# Mutating a nanobody against an FeS cluster biogenesis protein

The surface covered by the nanobody mixed acidic side chains, aromatic rings and exposed loop backbone. It belonged to an FeS cluster biogenesis domain-containing protein from Bacilli.

Target sequence: MVLKITAAAQEKIQKQMTTDQALLLDLNDGVGPFSKVGFCSLDTDFRLLIVPNDADLKSYTETFDSEMGPIHYKAYTADYFDGHEVLDLDEKRQVLTLVNNSGVVDNRVPIIVFDHEKITE

Starting nanobody: QVQLVESGGGLVQPGGSLRLSCAASGFTSSEFRKSRLGWFRQAPGQGLEAVAAILGIPGTTYYADSVKGRFTISRDNSKNTLYLQMNSLRAEDTAVYYCAARPIGGGSPGGNEYYWGQGTLVTVSS

Co-folded model of the target and the binder:
């Protein structure tokens, strides 16, 4: 699948990156090493994760092709996608949005950076 | 117009069972199927507590530690209805129970709005 990332979104993501990092499009559903669910406000949504390249990505078995290289995702979350996904920047709110031909997939996709201290084996 | 209406509350003895229902209107079937749904409760003099949640896709469920093994959240997407099966009820389960919905994806201009029901009272008393 292809994920289009607009120039504005690319710039926002790149500001958070260093070398040797991978990108994940994560549904925060408690599955996988980076996913935790808080129940108090039904806060399960998509996030863009920046993780070390050597991190264990077992749960994130699928990839999008993108302007920023492969974007890893969990296979079953593809049910939200139609193959025409665009990651864009909402300039007013300064937050990423995920849309496709069916409409808004998620109107708030935070960028979350994980380093080795935040990842438990 | 999204509306959520709870039913099924009442008085029950400790160890008994109740099943709560939450009927949703104003959703298309696609919007409902993708929505995250949950049950919250508020006991007298207490804050709001999350009880259980169920995702739209893949349908993953989550429970507060205090209710794990006793309560089961489920949904019927053909009827736009959320359920909470409550077994082995205890006095501390006494509260007003609210259903909540958070659509994800299409249908909502804001995308992440929450909708709340009016609540249904559950009293567990001997």
């Amino acid at each position: 699948m292809v994920l289009k990332i607009t120039a504005a979104a690319q710039e926002k993501i790149q500001k958070q990156m260093t070398t040797d990092q991978a990108l994940l499009l994560d549904l925060n559903d408690g599955v996988g090493p980076f996913s935790k669910v808080g129940f108090c406000s039904l806060d399960t949504d998509f996030r863009l994760l920046i993780v070390p390249n050597d991190a264990d990505l077992k749960s994130y078995t699928e990839t999008f092709d993108s302007e920023m290289g492969p974007i890893h995702y969990k296979a079953y979350t593809a049910d939200y996608f139609d193959g025409h996904e665009v990651l864009d920047l909402d300039e007013k709110r300064q937050v990423l949005t995920l849309v496709n031909n069916s409409g808004v997939v998620d109107n708030r996709v935070p960028i979350i950076v994980f380093d080795h201290e935040k990842i438990t084996e | 117009q999204v509306q959520l209406v709870e039913s099924g509350g009442g008085l029950v003895q400790p160890g008994g069972s109740l099943r709560l229902s939450c009927a949703a209107s104003g959703f298309t079937s696609s919007e409902f199927r993708k929505s995250r749904l949950g049950w919250f409760r508020q006991a007298p003099g207490q804050g709001l507590e999350a009880v259980a949640a169920i995702l739209g896709i893949p349908g993953t469920t989550y429970y507060a530690d205090s209710v794990k093994g006793r309560f089961t959240i489920s949904r019927d997407n053909s009827k736009n209805t959320l359920y909470l099966q409550m077994n082995s009820l205890r006095a501390e389960d006494t509260a007003v129970y609210y259903c909540a919905a958070r659509p994800i994806g299409g249908g909502s201009p804001g995308g992440n709005e929450y909708y709340w029901g009016q609540g249904t009272l559950v009293t567990v008393s001997s």

Nothing here was measured experimentally; all structures and binding effects were computational predictions. Numbering runs sequentially along each chain and follows no antibody scheme.

Initially, the binder's CDR1 touched target Thr44, while CDR2 reached from target Asp29 and Phe39 to Tyr76, Asp79 and Tyr80. CDR3 covered the target from Leu42 to Phe46, along with Val105 and Asn107. Each round was compared with the parent sequence, the best design up to that point.

## CDR3 and the neighbouring loops

Round 1 combined L37F and N112R and was predicted to be neutral, leaving the parent sequence unchanged. Binder position 37 only grazed target Leu42 with either side chain. Arg112 exchanged a hydrogen bond to target Asn107 for a salt bridge with Asp45, but its closeness to target Arg108 may have offset that attraction.

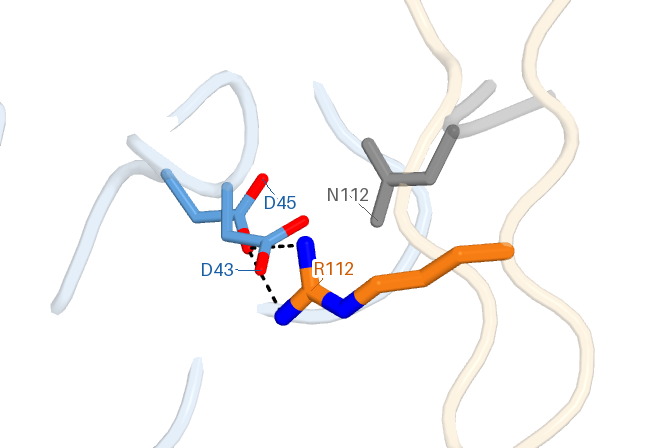
N112R near target Asp43 and Asp45, with the old binder laid onto the new pose, the old side chain gray, the new one orange and target residues blue. These views use one predicted model apiece and draw its polar contacts as dashes; the text counts only contacts that most of the models share.

In round 2, R102Y with G111N was predicted to be harmful. The binder's Arg102 had bonded to the backbone of target Leu42 and paired with Asp45, whereas Gly111 hardly met the target. Losing a positive charge beside acidic residues was a plausible cause, but the mutant could not be placed reliably enough to read its contacts.

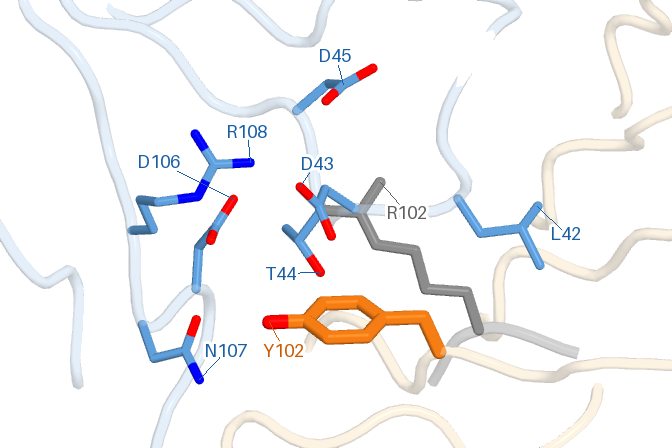
R102Y with target Leu42 to Asp45 and Asp106 to Arg108.

Round 3 brought P58A and G110E, a pair predicted to be strongly beneficial, and both entered the parent sequence. Ala58 still rested on target Tyr76, and Glu110 kept the backbone hydrogen bond to target Asn107. The binder shifted, however: its Lys34 gained contacts with target Asp79 and Tyr80, its Arg36 bonded to the backbone of target Ser41, and its Tyr62 lost a bond to target Asp29. Replacing proline and glycine changes backbone freedom and may have let the loops resettle, though neither mutation could be credited alone.

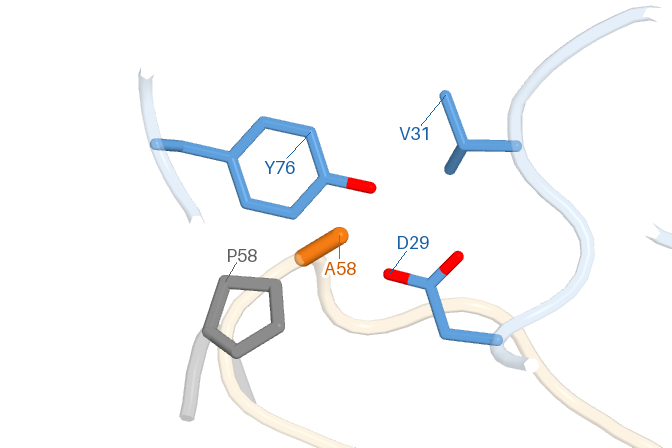
P58A with target Asp29, Val31 and Tyr76.

## The target's Asp79 helix and Asn107 loop

K34P and P109T, in round 4, were predicted to be strongly deleterious. Lys34 had lain against target Asp79 and hydrogen-bonded to its backbone, while proline retained only the contacts with Tyr80. The binder's Ile57 also lost its backbone bond to target Tyr80. Since binder position 109 stayed peripheral, disruption at this helix seemed the likelier cause.

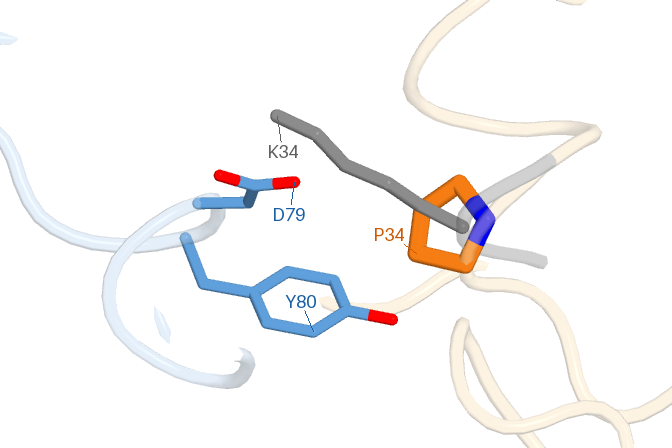
K34P beside target Asp79 and Tyr80.

Round 5 paired G107F with E110S; the result was predicted to be harmless but was not kept. Phe107 found no stable partner where glycine had brushed target Val104. Ser110 lost the backbone bond to target Asn107, but the binder's Asn112 gained contacts with that residue, perhaps compensating.

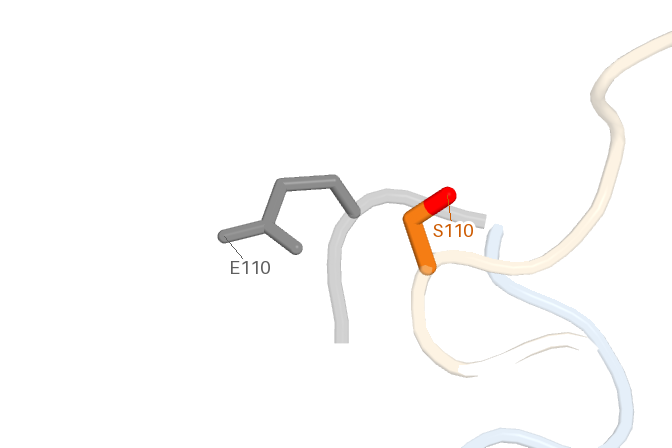
E110S, with the old binder laid onto the new pose and no target residue near enough to draw.

## CDR2 and the target's Asp29 loop

For round 6, T60P with T61A was predicted to be deleterious. Thr60 had packed against target Asp29 and bonded to its backbone, whereas proline, which cannot donate a hydrogen bond, only skimmed the loop. Ala61 gave up a marginal touch on target Val37. The binder's Arg36 and Ile57 also lost contacts, suggesting a wider disturbance.

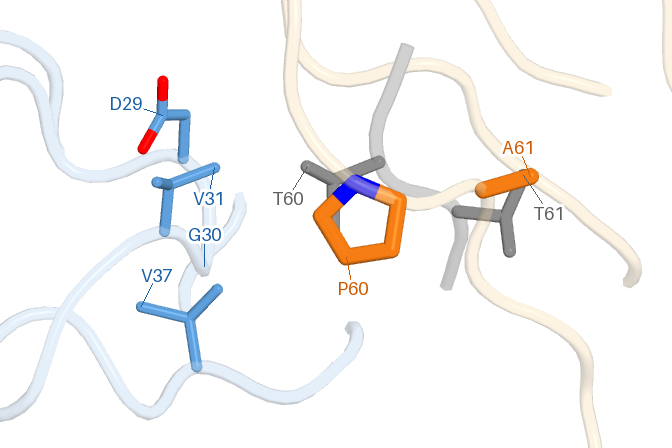
T60P and T61A with target Asp29, Gly30, Val31 and Val37.

Round 7 introduced L55N and G107S, which were predicted to be very harmful. Leu55 had spanned target Asp29 and Val37; asparagine added a bond to the Asp29 backbone but let go of Val37. Binder position 107 remained marginal. The pose shifted and, despite new framework contacts, the binder's Lys34 lost target Asp79. A new hydrogen bond apparently could not make up for the lost packing.

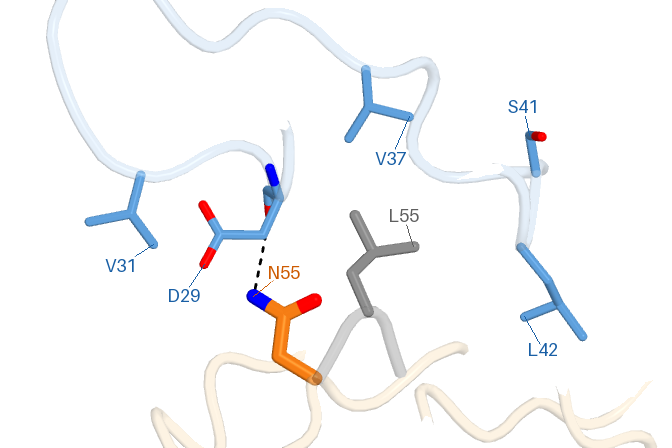
L55N among target Asp29, Val31, Val37, Ser41 and Leu42.

## Around target Tyr80 and Asp45

The round 8 mutations, K34A and G105S, were predicted to be strongly deleterious. Like proline before it, Ala34 kept target Tyr80 but lost Asp79. Ser105 lost the backbone-to-backbone hydrogen bond that glycine had made with target Val105, possibly because that geometry left little room for a side chain. Either loss could have explained the outcome.

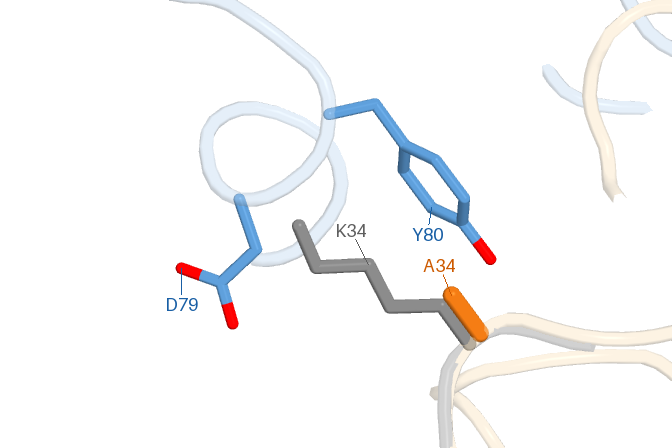
K34A beside target Asp79 and Tyr80.

Round 9 tried S35A with R102K. This was predicted to be helpful, and both mutations joined the parent sequence. Lys102 preserved the salt bridge with target Asp45 and bonded to the backbone of Asp43 instead of Leu42. Lysine may have fitted this acidic loop better. Binder position 35 made no lasting target contact before or after, but an indirect contribution remained possible.

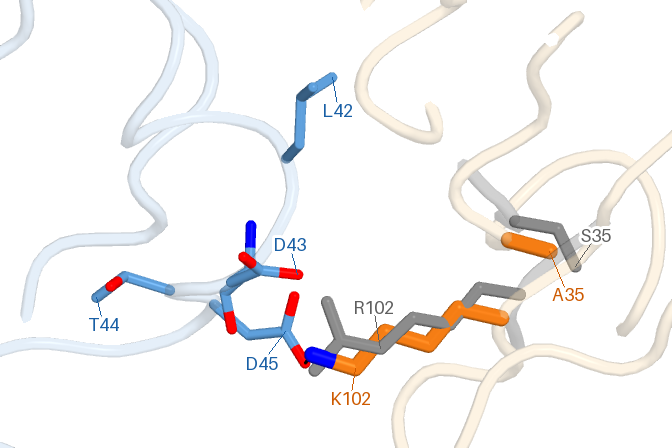
R102K and S35A with target Leu42, Asp43, Thr44 and Asp45.

I57R and S108I followed in round 10 and were predicted to be harmful. Arg57 gained a salt bridge with target Asp79 and replaced packing on Tyr76 with a bond to its backbone. Ile108 lost serine's faint contact with target Val104. Elsewhere, the binder's Ile104 left target Phe46, and its Gly107 and Glu110 lost backbone bonds to target Val104 and Asn107. These CDR3 losses may have outweighed the new charge pair.

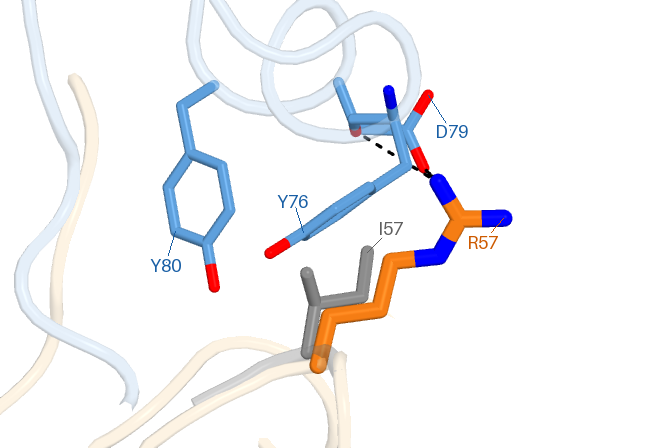
I57R with target Tyr76, Asp79 and Tyr80.

Round 11, K102R with I104F, was predicted to be highly deleterious. Arg102 still paired with target Asp45 but lacked lysine's bond to Asp43. Phe104 touched target Val105 and lost Leu27, which isoleucine had reached, and the backbone bonds of binder Gly107 and Glu110 disappeared. The bulkier ring may have displaced CDR3, although its effect could not be separated from the return to arginine.

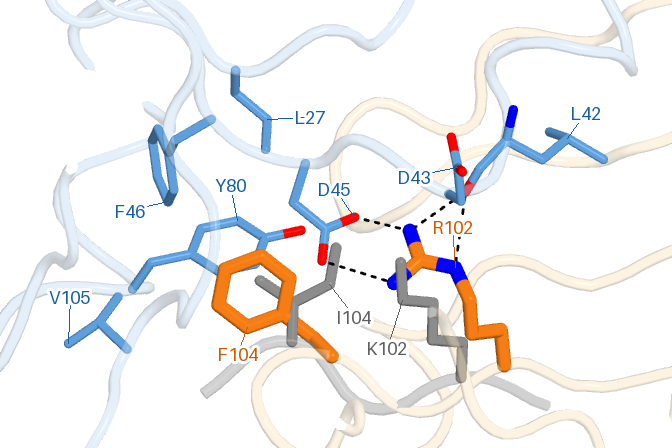
I104F and K102R with target Leu27, Leu42, Asp43, Asp45, Phe46, Tyr80 and Val105.

## The helices bearing target Leu42 and Asp79

In round 12, G106S and Y114R were predicted to be neutral, so the parent sequence stood. Arg114 traded tyrosine's hydrogen bond to the backbone of target Leu42 for a salt bridge with Asp43, seemingly an even exchange. Binder position 106 only brushed target Val104 in either form.

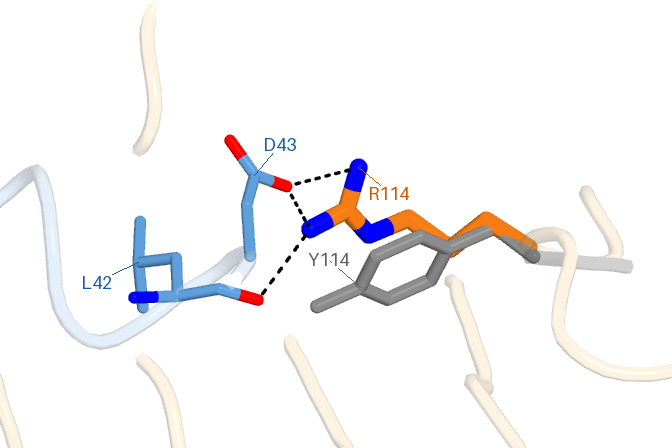
Y114R beside target Leu42 and Asp43.

Round 13 combined K34R and I57V, a pair predicted to be deleterious. Arg34 kept lysine's contacts and added a salt bridge with target Asp79, while the shorter Val57 no longer reached target Tyr76. The binder's Gly107 and Glu110 again lost their backbone bonds. As in round 10, an added charge pair with target Asp79 appeared insufficient to offset other losses.

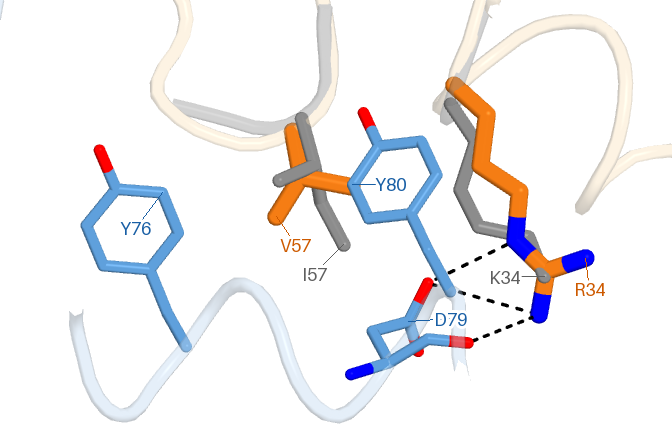
K34R and I57V with target Tyr76, Asp79 and Tyr80.

T61I with Y114V, in round 14, was predicted to be harmful. Ile61 lost threonine's light touch on target Val37. Val114 sat against target Leu42 but had no hydroxyl to bond with its backbone. That missing polar contact may have mattered, although the binder's Phe40 and Lys102 gained contacts with the same leucine, leaving the explanation incomplete.

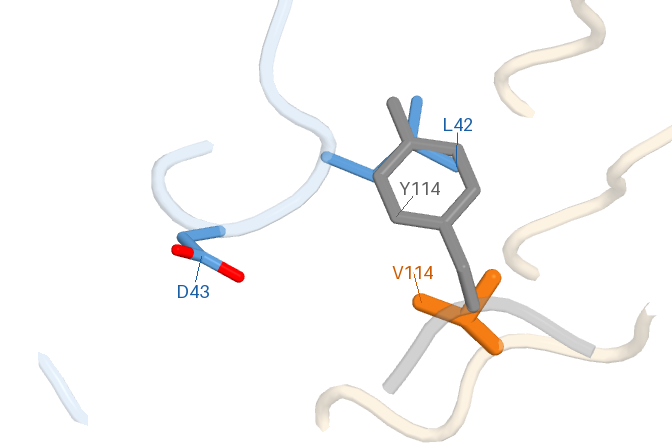
Y114V beside target Leu42 and Asp43.

Round 15 made E110F and Y114K, which were predicted to be severely harmful. Phe110 lost the backbone bond to target Asn107. Lys114 gave up tyrosine's bond to target Leu42 and, unlike arginine, found no steady partner, so positive charge alone seemed inadequate there. The binder also lost packing on target Val37 and Phe46 and its backbone bond to Val104.

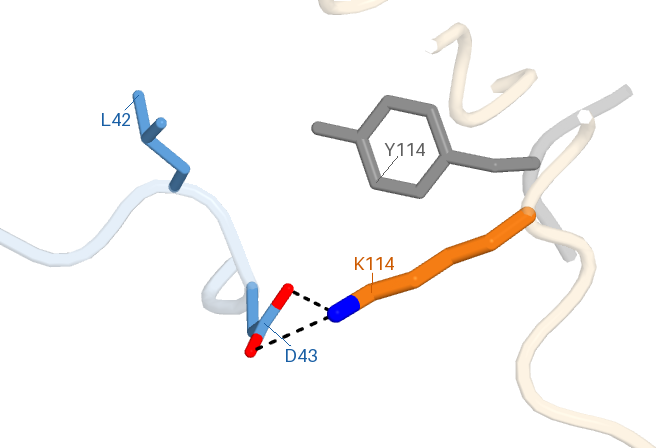
Y114K beside target Leu42 and Asp43.

## The whole interface

The best design came from round 9 and carried S35A, P58A, R102K and G110E. Together, these mutations were predicted to be strongly beneficial relative to the start, and the interface was modelled with confidence.

Final nanobody: QVQLVESGGGLVQPGGSLRLSCAASGFTSSEFRKARLGWFRQAPGQGLEAVAAILGIAGTTYYADSVKGRFTISRDNSKNTLYLQMNSLRAEDTAVYYCAAKPIGGGSPEGNEYYWGQGTLVTVSS

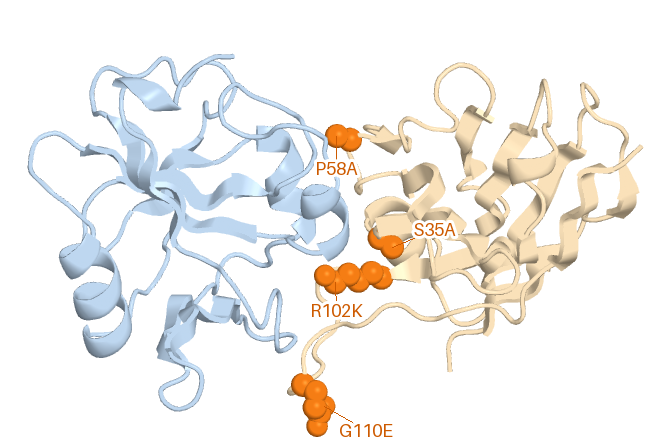
The final complex, with the target pale blue, the binder pale orange and side chains that differ from the start as orange spheres.

Because mutations came in pairs, preferences at single positions remained inferences. In the binder's CDR1 and CDR2, the predictions favored Lys34 against target Asp79 and Tyr80, with Ile57 and the small Ala58 reaching target Tyr76. They also favored nonpolar Leu55 across target Asp29 and Val37, beside a hydrogen-bond donor such as Thr60. The binder's Arg36, never mutated, bonded to target backbone and paired with Asp45.

In CDR3, the predictions favored Lys102 facing target Asp45, aliphatic Ile104 against target Leu27 and Phe46, and backbone bonds from Gly105, Gly107 and Glu110 to the target's Val104 to Asn107 loop. Binder position 114 appeared to need a side chain able to make a polar contact, as tyrosine and arginine did. The changes to avoid, by these predictions, were shortening binder Lys34, removing the charge at position 102, putting proline at 34 or 60, and gaining a salt bridge or hydrogen bond at the expense of both existing packing and backbone contacts.